The binder covered a surface of a bacterial YdhG-like domain-containing protein where strands, loops and helices present tyrosines and methionines among charged side chains. The binder itself was a helical miniprotein of 91 residues. All structures and effects on binding were computed, not measured.

Target sequence: MEYNASSPEDYISQLPEERRPIIEKLRAVIKENLPDGFAEAAGYGIEYMVPHELYPPGYHVTPEQPLPFMSIASQKNHIALYHMGIYMKPELLSWFRGEYPMHMKTKLDMGKSCIRFRPSGAIPYELLGELSSKLTAAEYIQLYEREIAQMKNR

Starting binder sequence: MVLEDAIELLKEEKKKLSKEDAKYVQNFIDFLEEKIKEGLSEADVNKEVTKELKEIAKKNPKSAKAILNVFEESLGLMFYFRPVVIAVKSQ

Predicted structure:
């Protein structure tokens, strides 16, 4: 099932009943911890971005969209948190990898921007909230511009 | 460059798959090569890639998963294909 929601509330209302509390709690811990400057919207999940007011170039793939930072989504096999900055800052990745086993008994399941959780299992809400606090909008912009410059030069 | 990087990584992933799954991955590679020749904007490429990958997911889920894994294991590809990955994997 595909969702292209108009608001976070609209997104959550379209989810299966068992997925709604998980996404609601993730949204809550992110809102509690996210530094000032980021905005929240919805689409195929709940999305967190740097608004054009702070970063006029926007997202290089689709400049009309604000620069994306994080997303949370309920997917067929996973609850996913996307964090576009975690691999751009080695200290942040190391911190997250070191903290994960203090909160979870399962093996960390992540790609270069996606952290995946089984919907029927434990989700480390406190850790993910703390992760959400780790980059300011200004710091993320600097990391992002460095990364896209390197991609264009390859 | 990004599409060319994706093609290179997909060719390596194809080697790890069954003959049937590899056929779908090769068809997707051919699709990307065609999009390079068409000179579309990055946004238009992402829209067409999303449609194509959703069709692959219906016909051969294992190959679609392999393609998505290639994207997700590369930071550079994720910056380009993030909208595709999220859209295809959404419920």
């Amino acid at each position: 099932m595909e969702y292209n929601a108009s608001s976070p509330e609209d997104y959550i209302s379209q989810l299966p009943e068992e997925r709604r509390p998980i996404i609601e709690k993730l949204r809550a811990v992110i809102k509690e911890n996210l530094p000032d400057g980021f905005a929240e919207a919805a689409g195929y999940g709940i999305e967190y971005m740097v608004p054009h007011e702070l970063y006029p170039p926007g997202y290089h793939v689709t400049p009309e969209q604000p620069l994306p930072f994080m997303s949370i989504a309920s997917q067929k096999n996973h609850i996913a948190l996307y964090h576009m900055g975690i691999y751009m800052k080695p200290e942040l990745l190391s911190w997250f990898r070191g903290e994960y086993p203090m909160h979870m008994k399962t093996k960390l399941d992540m790609g270069k921007s996606c952290i995946r959780f089984r919907p029927s299992g434990a989700i480390p809400y406190e850790l993910l909230g703390e992760l959400s606090s780790k980059l300011t909008a200004a710091e993320y912009i600097q990391l992002y511009e460095r990364e896209i410059a390197q991609m264009k030069n390859r | 460059m990004v599409l060319e990087d994706a093609i290179e990584l997909l060719k390596e992933e194809k080697k790890k798959l069954s003959k049937e799954d590899a056929k779908y991955v090769q068809n997707f590679i051919d699709f990307l090569e065609e999009k390079i020749k068409e000179g579309l904007s990055e946004a238009d490429v992402n829209k067409e890639v999303t449609k194509e990958l959703k069709e692959i997911a219906k016909k051969n889920p294992k190959s679609a998963k392999a393609i998505l894994n290639v994207f997700e294991e590369s930071l550079g590809l994720m910056f380009y294909f993030r909208p595709v990955v999220i859209a295809v994997k959404s419920q």

The binder met the target mainly through helix 5, with additional contacts from helices 1, 3 and 4. Each round mutated the best design so far and was compared with it, and mutations were carried forward only where stated.

## Round 1

The mutations p.Gly76Gln and p.Met78His altered helix 5, where Gly76 had grazed target Met151 and Met78 had rested against target Tyr82. With both acquired, the complex was predicted to be far less stable. Gln76 gained a backbone hydrogen bond to target Tyr59, but binder Glu72 lost its bonds to target Lys112 and Arg116, which may have outweighed the gain.

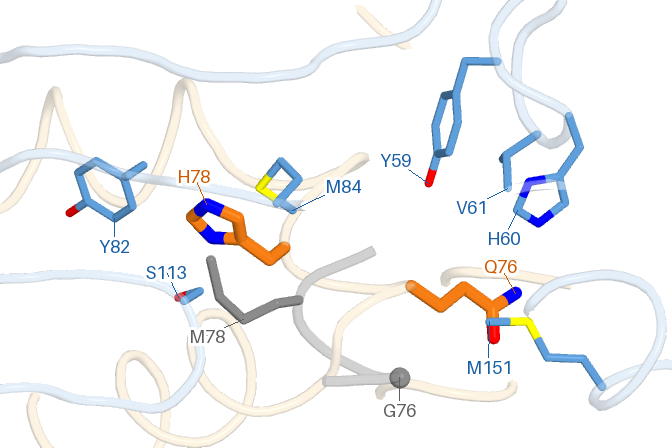
Mutations p.Gly76Gln and p.Met78His near target Tyr59, Tyr82 and Met151, with old side chains gray, new ones orange and target residues blue. Only one of the repeated predictions is pictured each time, with dashes for its possible hydrogen bonds; some don't hold up in repeat predictions, and the text doesn't count them.

## Round 2

Before p.Glu42Asp and p.Lys89Arg, binder Glu42 touched target Val61, and Lys89 lay against target Gln75, near the like-charged Arg116. With these made, predicted binding was better, and both were carried forward. The new residues kept the same partners, while binder Glu72 and Leu75 reached target Cys114 and Glu147, respectively. The pair may have refined the fit without altering charge.

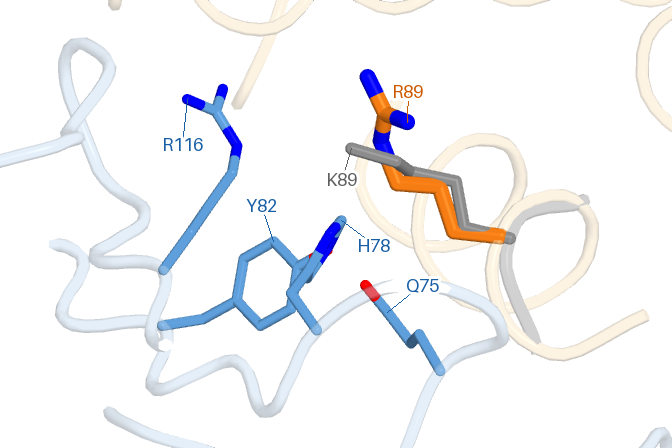
Mutation p.Lys89Arg beside target Gln75, Tyr82 and Arg116.

## Round 3

Here p.Met78His alone replaced the methionine lying against target Tyr82 and Met84. This variant's modelled binding was far weaker than that of the best design so far. His78 kept both neighbours, but the binder shifted and lost contacts with target Val61, Lys112 and Arg154. A rigid, polar ring probably suited this hydrophobic patch less than flexible methionine.

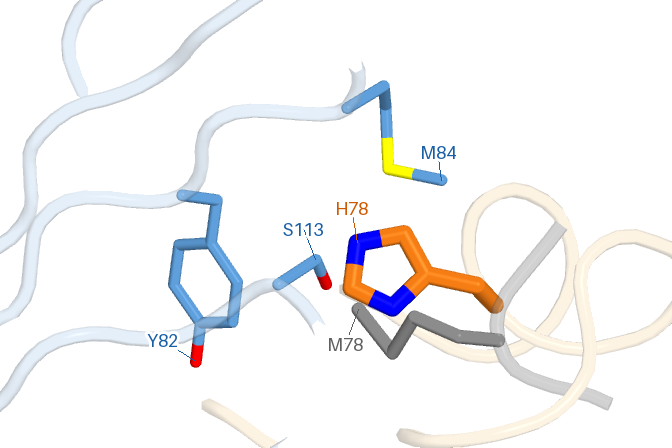
Mutation p.Met78His beside target Tyr82, Met84 and Ser113.

## Round 4

This round combined p.Glu72Leu and p.Phe79Met. Glu72, in helix 4, had bonded to the backbone of target Lys112 and formed a salt bridge with Arg116; Phe79 had contacted target Tyr59, Met84, Met88 and Tyr144. The prediction was for a much worse binder. Met79 remained well surrounded, whereas Leu72 merely leaned on Lys112. The lost polar bonds were a plausible cause, although the mutations were not separated.

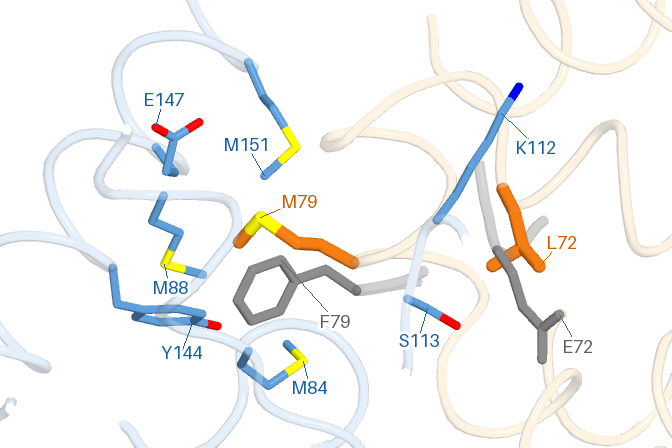
Mutations p.Glu72Leu and p.Phe79Met among target Met88, Lys112 and Tyr144.

## Round 5

The mutations p.Ala43Leu and p.Ser90Phe enlarged two small residues: Ala43 had touched target Thr62, and Ser90 had hydrogen-bonded to the backbone of target Tyr44. Given both, the complex was expected to be far less stable. The binder could not be placed reliably, so crowding remained only a possible explanation.

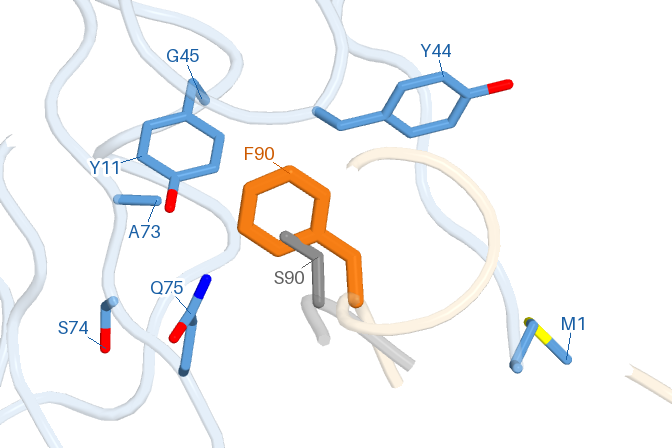
Mutation p.Ser90Phe near target Tyr44, Ala73 and Gln75.

## Round 6

Next, p.Ala43Glu, beside target Thr62, accompanied p.Arg82Pro. Arg82 had formed a salt bridge with target Glu47, hydrogen-bonded to Ser71 and lain against Pro68 and Met84. With these made, computed binding was far poorer. Pro82 only skimmed the target, and Glu43 approached the like-charged target Glu64. Lost arginine bonds, helix strain from proline and charge repulsion could each have contributed.

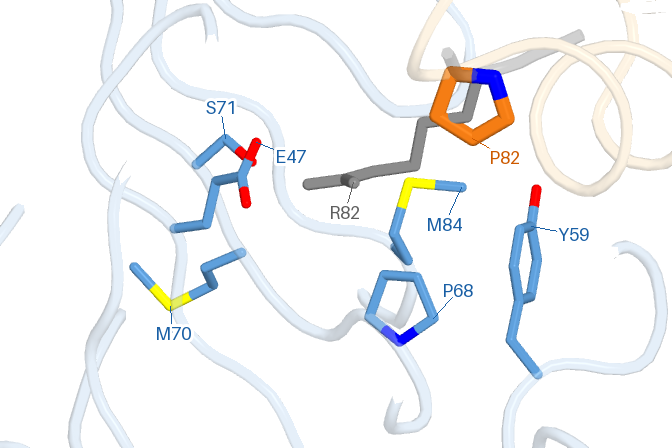
Mutation p.Arg82Pro among target Glu47, Pro68, Ser71 and Met84.

## Round 7

The mutations p.Ile86Phe and p.Ser90Lys replaced residues that both met target Tyr44, with Ile86 also touching Tyr82. Binding of this variant was predicted to be weaker. Phe86 added contact with target Ser71, but Lys90 lost the serine's hydrogen bond and only brushed the target's N-terminus. Lysine was perhaps too long for the serine's site.

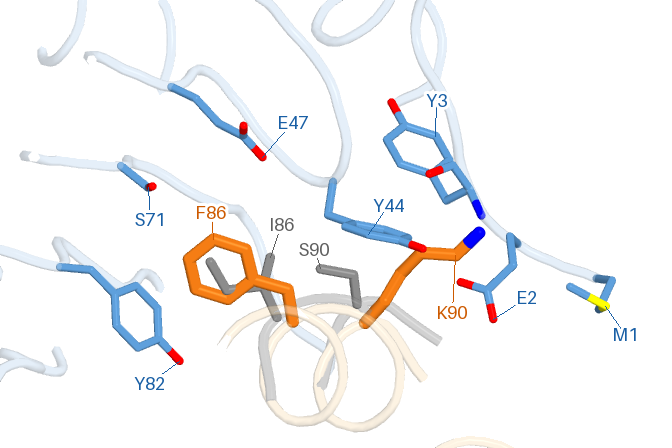
Mutations p.Ile86Phe and p.Ser90Lys near target Glu2, Tyr44, Ser71 and Tyr82.

## Round 8

Before p.Asp5Leu and p.Val85Arg, binder Asp5 formed a salt bridge with target Arg154, and Val85 touched target Tyr82. The calculation indicated a much worse binder. No dependable arrangement of the complex emerged to show why, though removing an ion pair or placing a bulky charge beside Tyr82 might have been responsible.

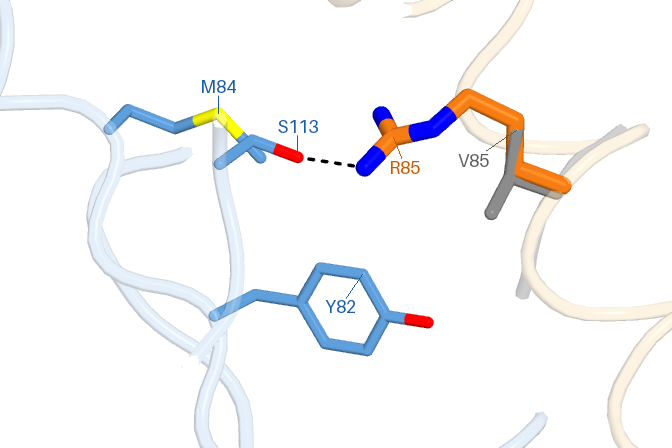
Mutation p.Val85Arg near target Tyr82, Met84 and Ser113.

## Round 9

The mutation p.Ser74Gln lengthened a binder loop residue in marginal contact with target Lys112. With glutamine there, the complex was modelled as less stable. Gln74 remained marginal, and binder Glu72 lost contact with target Cys114. These small differences offered no clear explanation.

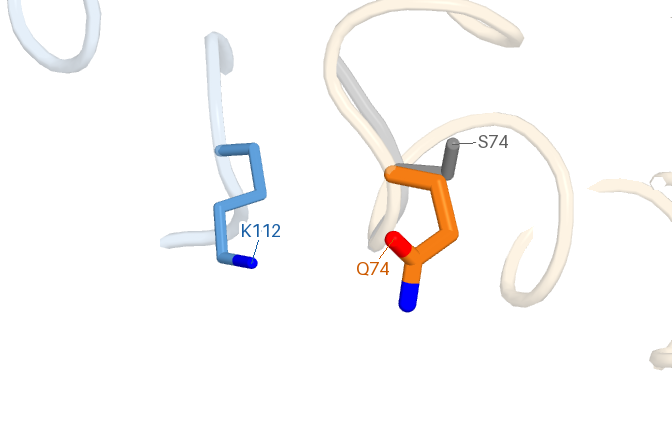
Mutation p.Ser74Gln beside target Lys112.

## Round 10

The mutations p.Asp42Gln and p.Glu73Tyr removed two acids: Asp42 had touched target Val61, and Glu73 had made a backbone hydrogen bond with target Lys112. Once they were made, binding was expected to be far poorer. Gln42 moved to target Thr62, and neither Tyr73 nor binder Glu72 bonded to Lys112, suggesting a loosened hold on that target loop.

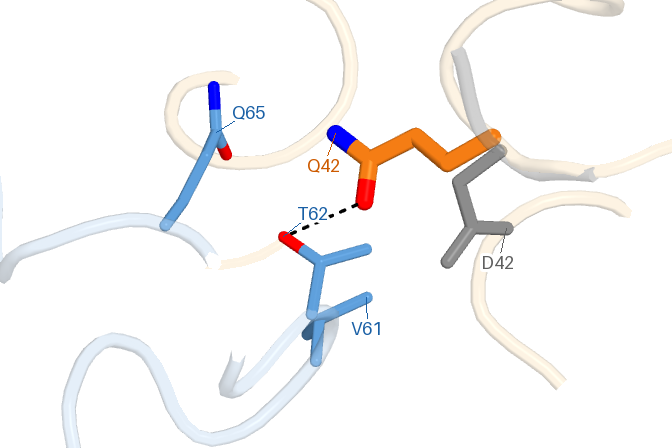
Mutation p.Asp42Gln near target Val61 and Thr62, with the old binder superimposed on the new pose.

## Round 11

The mutation p.Arg89Thr shortened the side chain lying against target Gln75, near Arg116. This variant's computed binding was far weaker than that of the best design so far. Thr89 gained hydrogen bonds to target Gln75 and Tyr82, while binder Glu72 lost contact with target Cys114. The new bonds apparently did not offset threonine's shorter reach or lower helix propensity.

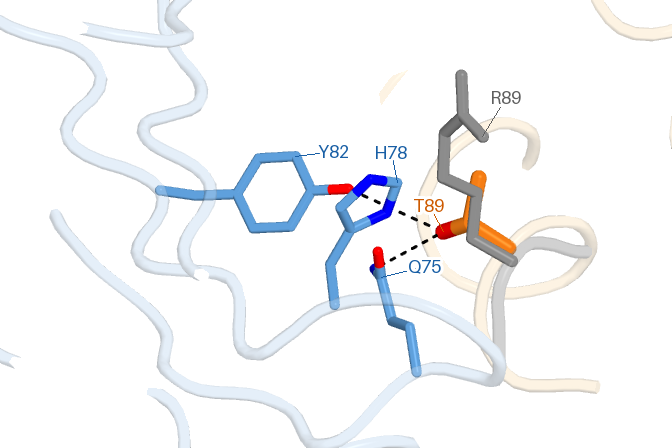
Mutation p.Arg89Thr beside target Gln75, His78 and Tyr82.

## Round 12

With p.Arg89Leu, the same arginine beside target Gln75 gave way to a hydrophobic residue. The prediction pointed to a worse binder. Leu89 still met Gln75, but binder Glu72 and Val85 parted from target Cys114 and Tyr82, respectively. Since leucine favors helices, arginine's length or polar tip probably mattered here.

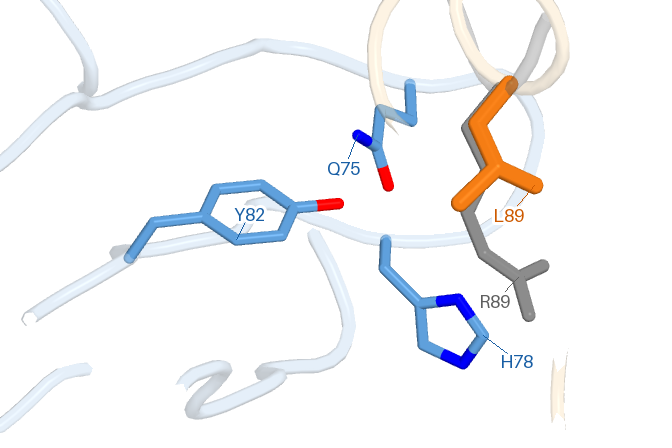
Mutation p.Arg89Leu beside target Gln75, His78 and Tyr82.

## Round 13

The mutations p.Ala87Ser and p.Arg89Met changed residues resting on target Tyr44 and Gln75, respectively. With both acquired, the complex was predicted to be less stable. Those contacts persisted, but binder Met78 moved from target Tyr82 to Lys112, and binder Glu72 lost its backbone bond to Lys112. Length alone may not have replaced arginine, although the serine could also have contributed.

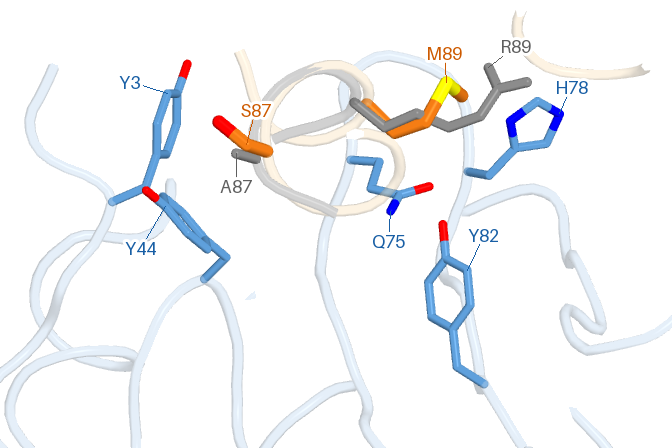
Mutations p.Ala87Ser and p.Arg89Met near target Tyr44, Gln75 and Tyr82.

## Round 14

At the start of helix 5, p.Leu75Pro replaced a leucine touching target Met88 and Glu147. With this made, modelled binding was poorer. Pro75 kept both partners and added target Tyr87, but binder Glu72 lost its backbone bond to target Lys112. Proline's constrained backbone may have displaced the preceding segment.

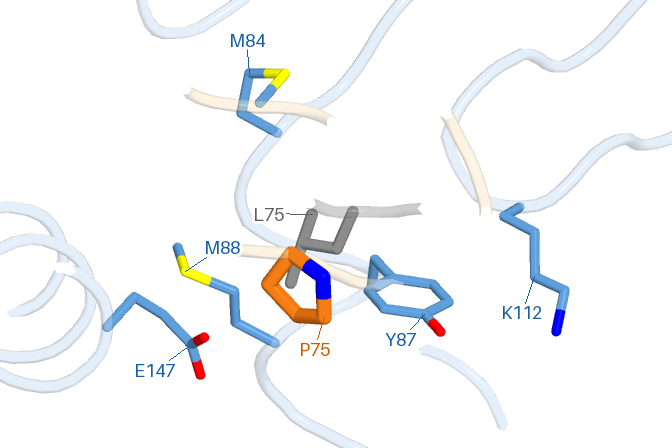
Mutation p.Leu75Pro among target Tyr87, Met88 and Glu147.

## Round 15

This round paired p.Ser74Asn with p.Phe79Gln. Ser74 had grazed target Lys112; Phe79 had sat against target Met84, Met88 and Tyr144, with a backbone hydrogen bond to Tyr59. The variant's predicted binding was stronger, and both mutations were carried forward. Asn74 stayed peripheral, Gln79 retained Tyr59 and Met88, and binder Ala43 and Tyr80 gained backbone hydrogen bonds to target Val61 and Tyr59, respectively. Closer pairing with that target loop plausibly helped, though neither mutation was tested alone.

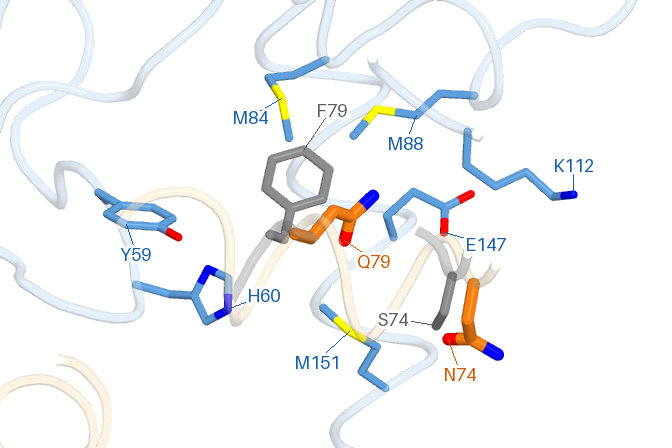
Mutations p.Ser74Asn and p.Phe79Gln near target Tyr59, Met88 and Lys112.

## Round 16

Before p.Gly76Trp and p.Pro83Lys, binder Gly76 scarcely reached target Met151, and Pro83 lay against target Tyr59. The computed verdict was a much worse binder. Trp76 contacted target Met151 and Arg154, but Lys83 turned to target Tyr44, and binder Tyr80 lost its bond to Tyr59. Disruption around Tyr59 may have outweighed the added contact.

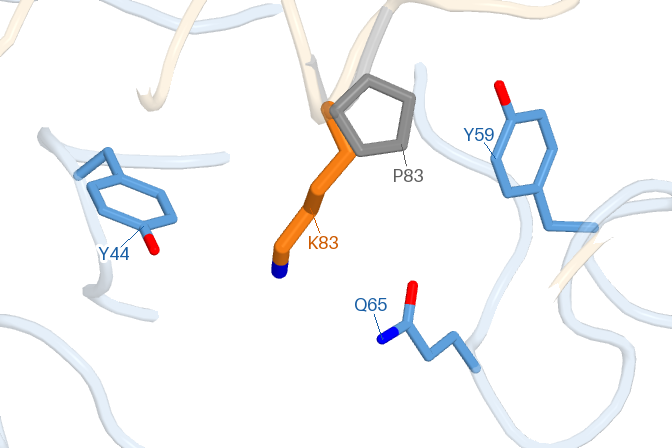
Mutation p.Pro83Lys near target Tyr44, Tyr59 and Gln65.

## Round 17

The mutation p.Lys65Asp reversed the charge of a helix 4 residue with no persistent target contact. With aspartate there, the complex was predicted to be more stable, and the mutation was kept. Asp65 also stayed clear of the target, but binder Glu73 gained a salt bridge with target Lys112, and Ser90 a hydrogen bond to target Gln75. The effect was presumably indirect, perhaps because a more negative helix suited the target's Lys112 and Arg116.

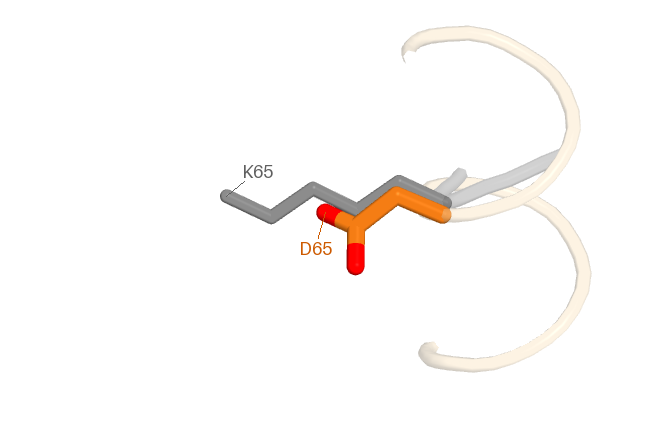
Mutation p.Lys65Asp, with no target residue close enough to be drawn.

## Resulting design and target preferences

The best design overall came from round 17 and carried p.Glu42Asp, p.Lys65Asp, p.Ser74Asn, p.Phe79Gln and p.Lys89Arg. It was predicted to bind far better than the start, with a confidently modelled interface.

Final binder sequence: MVLEDAIELLKEEKKKLSKEDAKYVQNFIDFLEEKIKEGLSDADVNKEVTKELKEIAKKNPKSADAILNVFEENLGLMQYFRPVVIAVRSQ

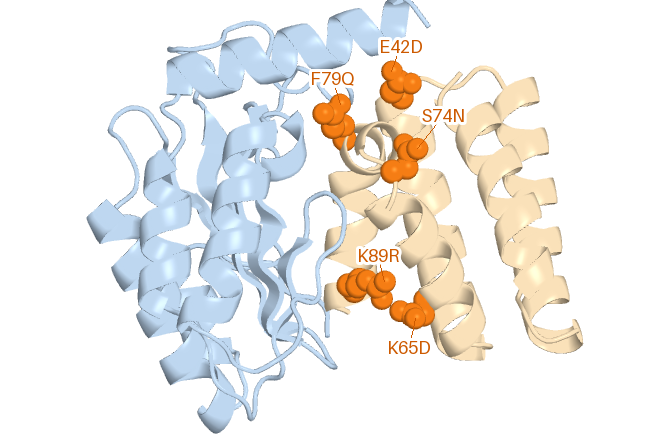
The whole final complex, with the target pale blue, the binder pale orange and side chains that differ from the start as orange spheres.

The predictions favored a binder helix with hydrophobic side chains facing the target's tyrosines: Leu75 on Tyr87, Met78 and Ile86 on Tyr82, Pro83 on Tyr59 and Ala87 on Tyr44. Polar residues completed that face, with Arg82 bonding to target Glu47 and Ser71, a long Arg89 against target Gln75 and a small Ser90 at the backbone of target Tyr44. They also favored an acidic helix 4, with Glu72 and Glu73 engaging target Arg116 and Lys112 and Asp65 outside the contact area, as well as backbone hydrogen bonds to target Tyr59 and Val61. Binder position 79 needed no aromatic ring, at least alongside Asn74.

Single mutations in the binder argued against glutamine at 74, proline at 75, histidine at 78, and threonine or leucine at 89. Paired mutations argued less directly against bulk at 43, 76 or 90, and against removing the charges at 72, 73 or 82. Added local contact generally did not improve predicted binding when the backbone bonds to the target's loops were lost.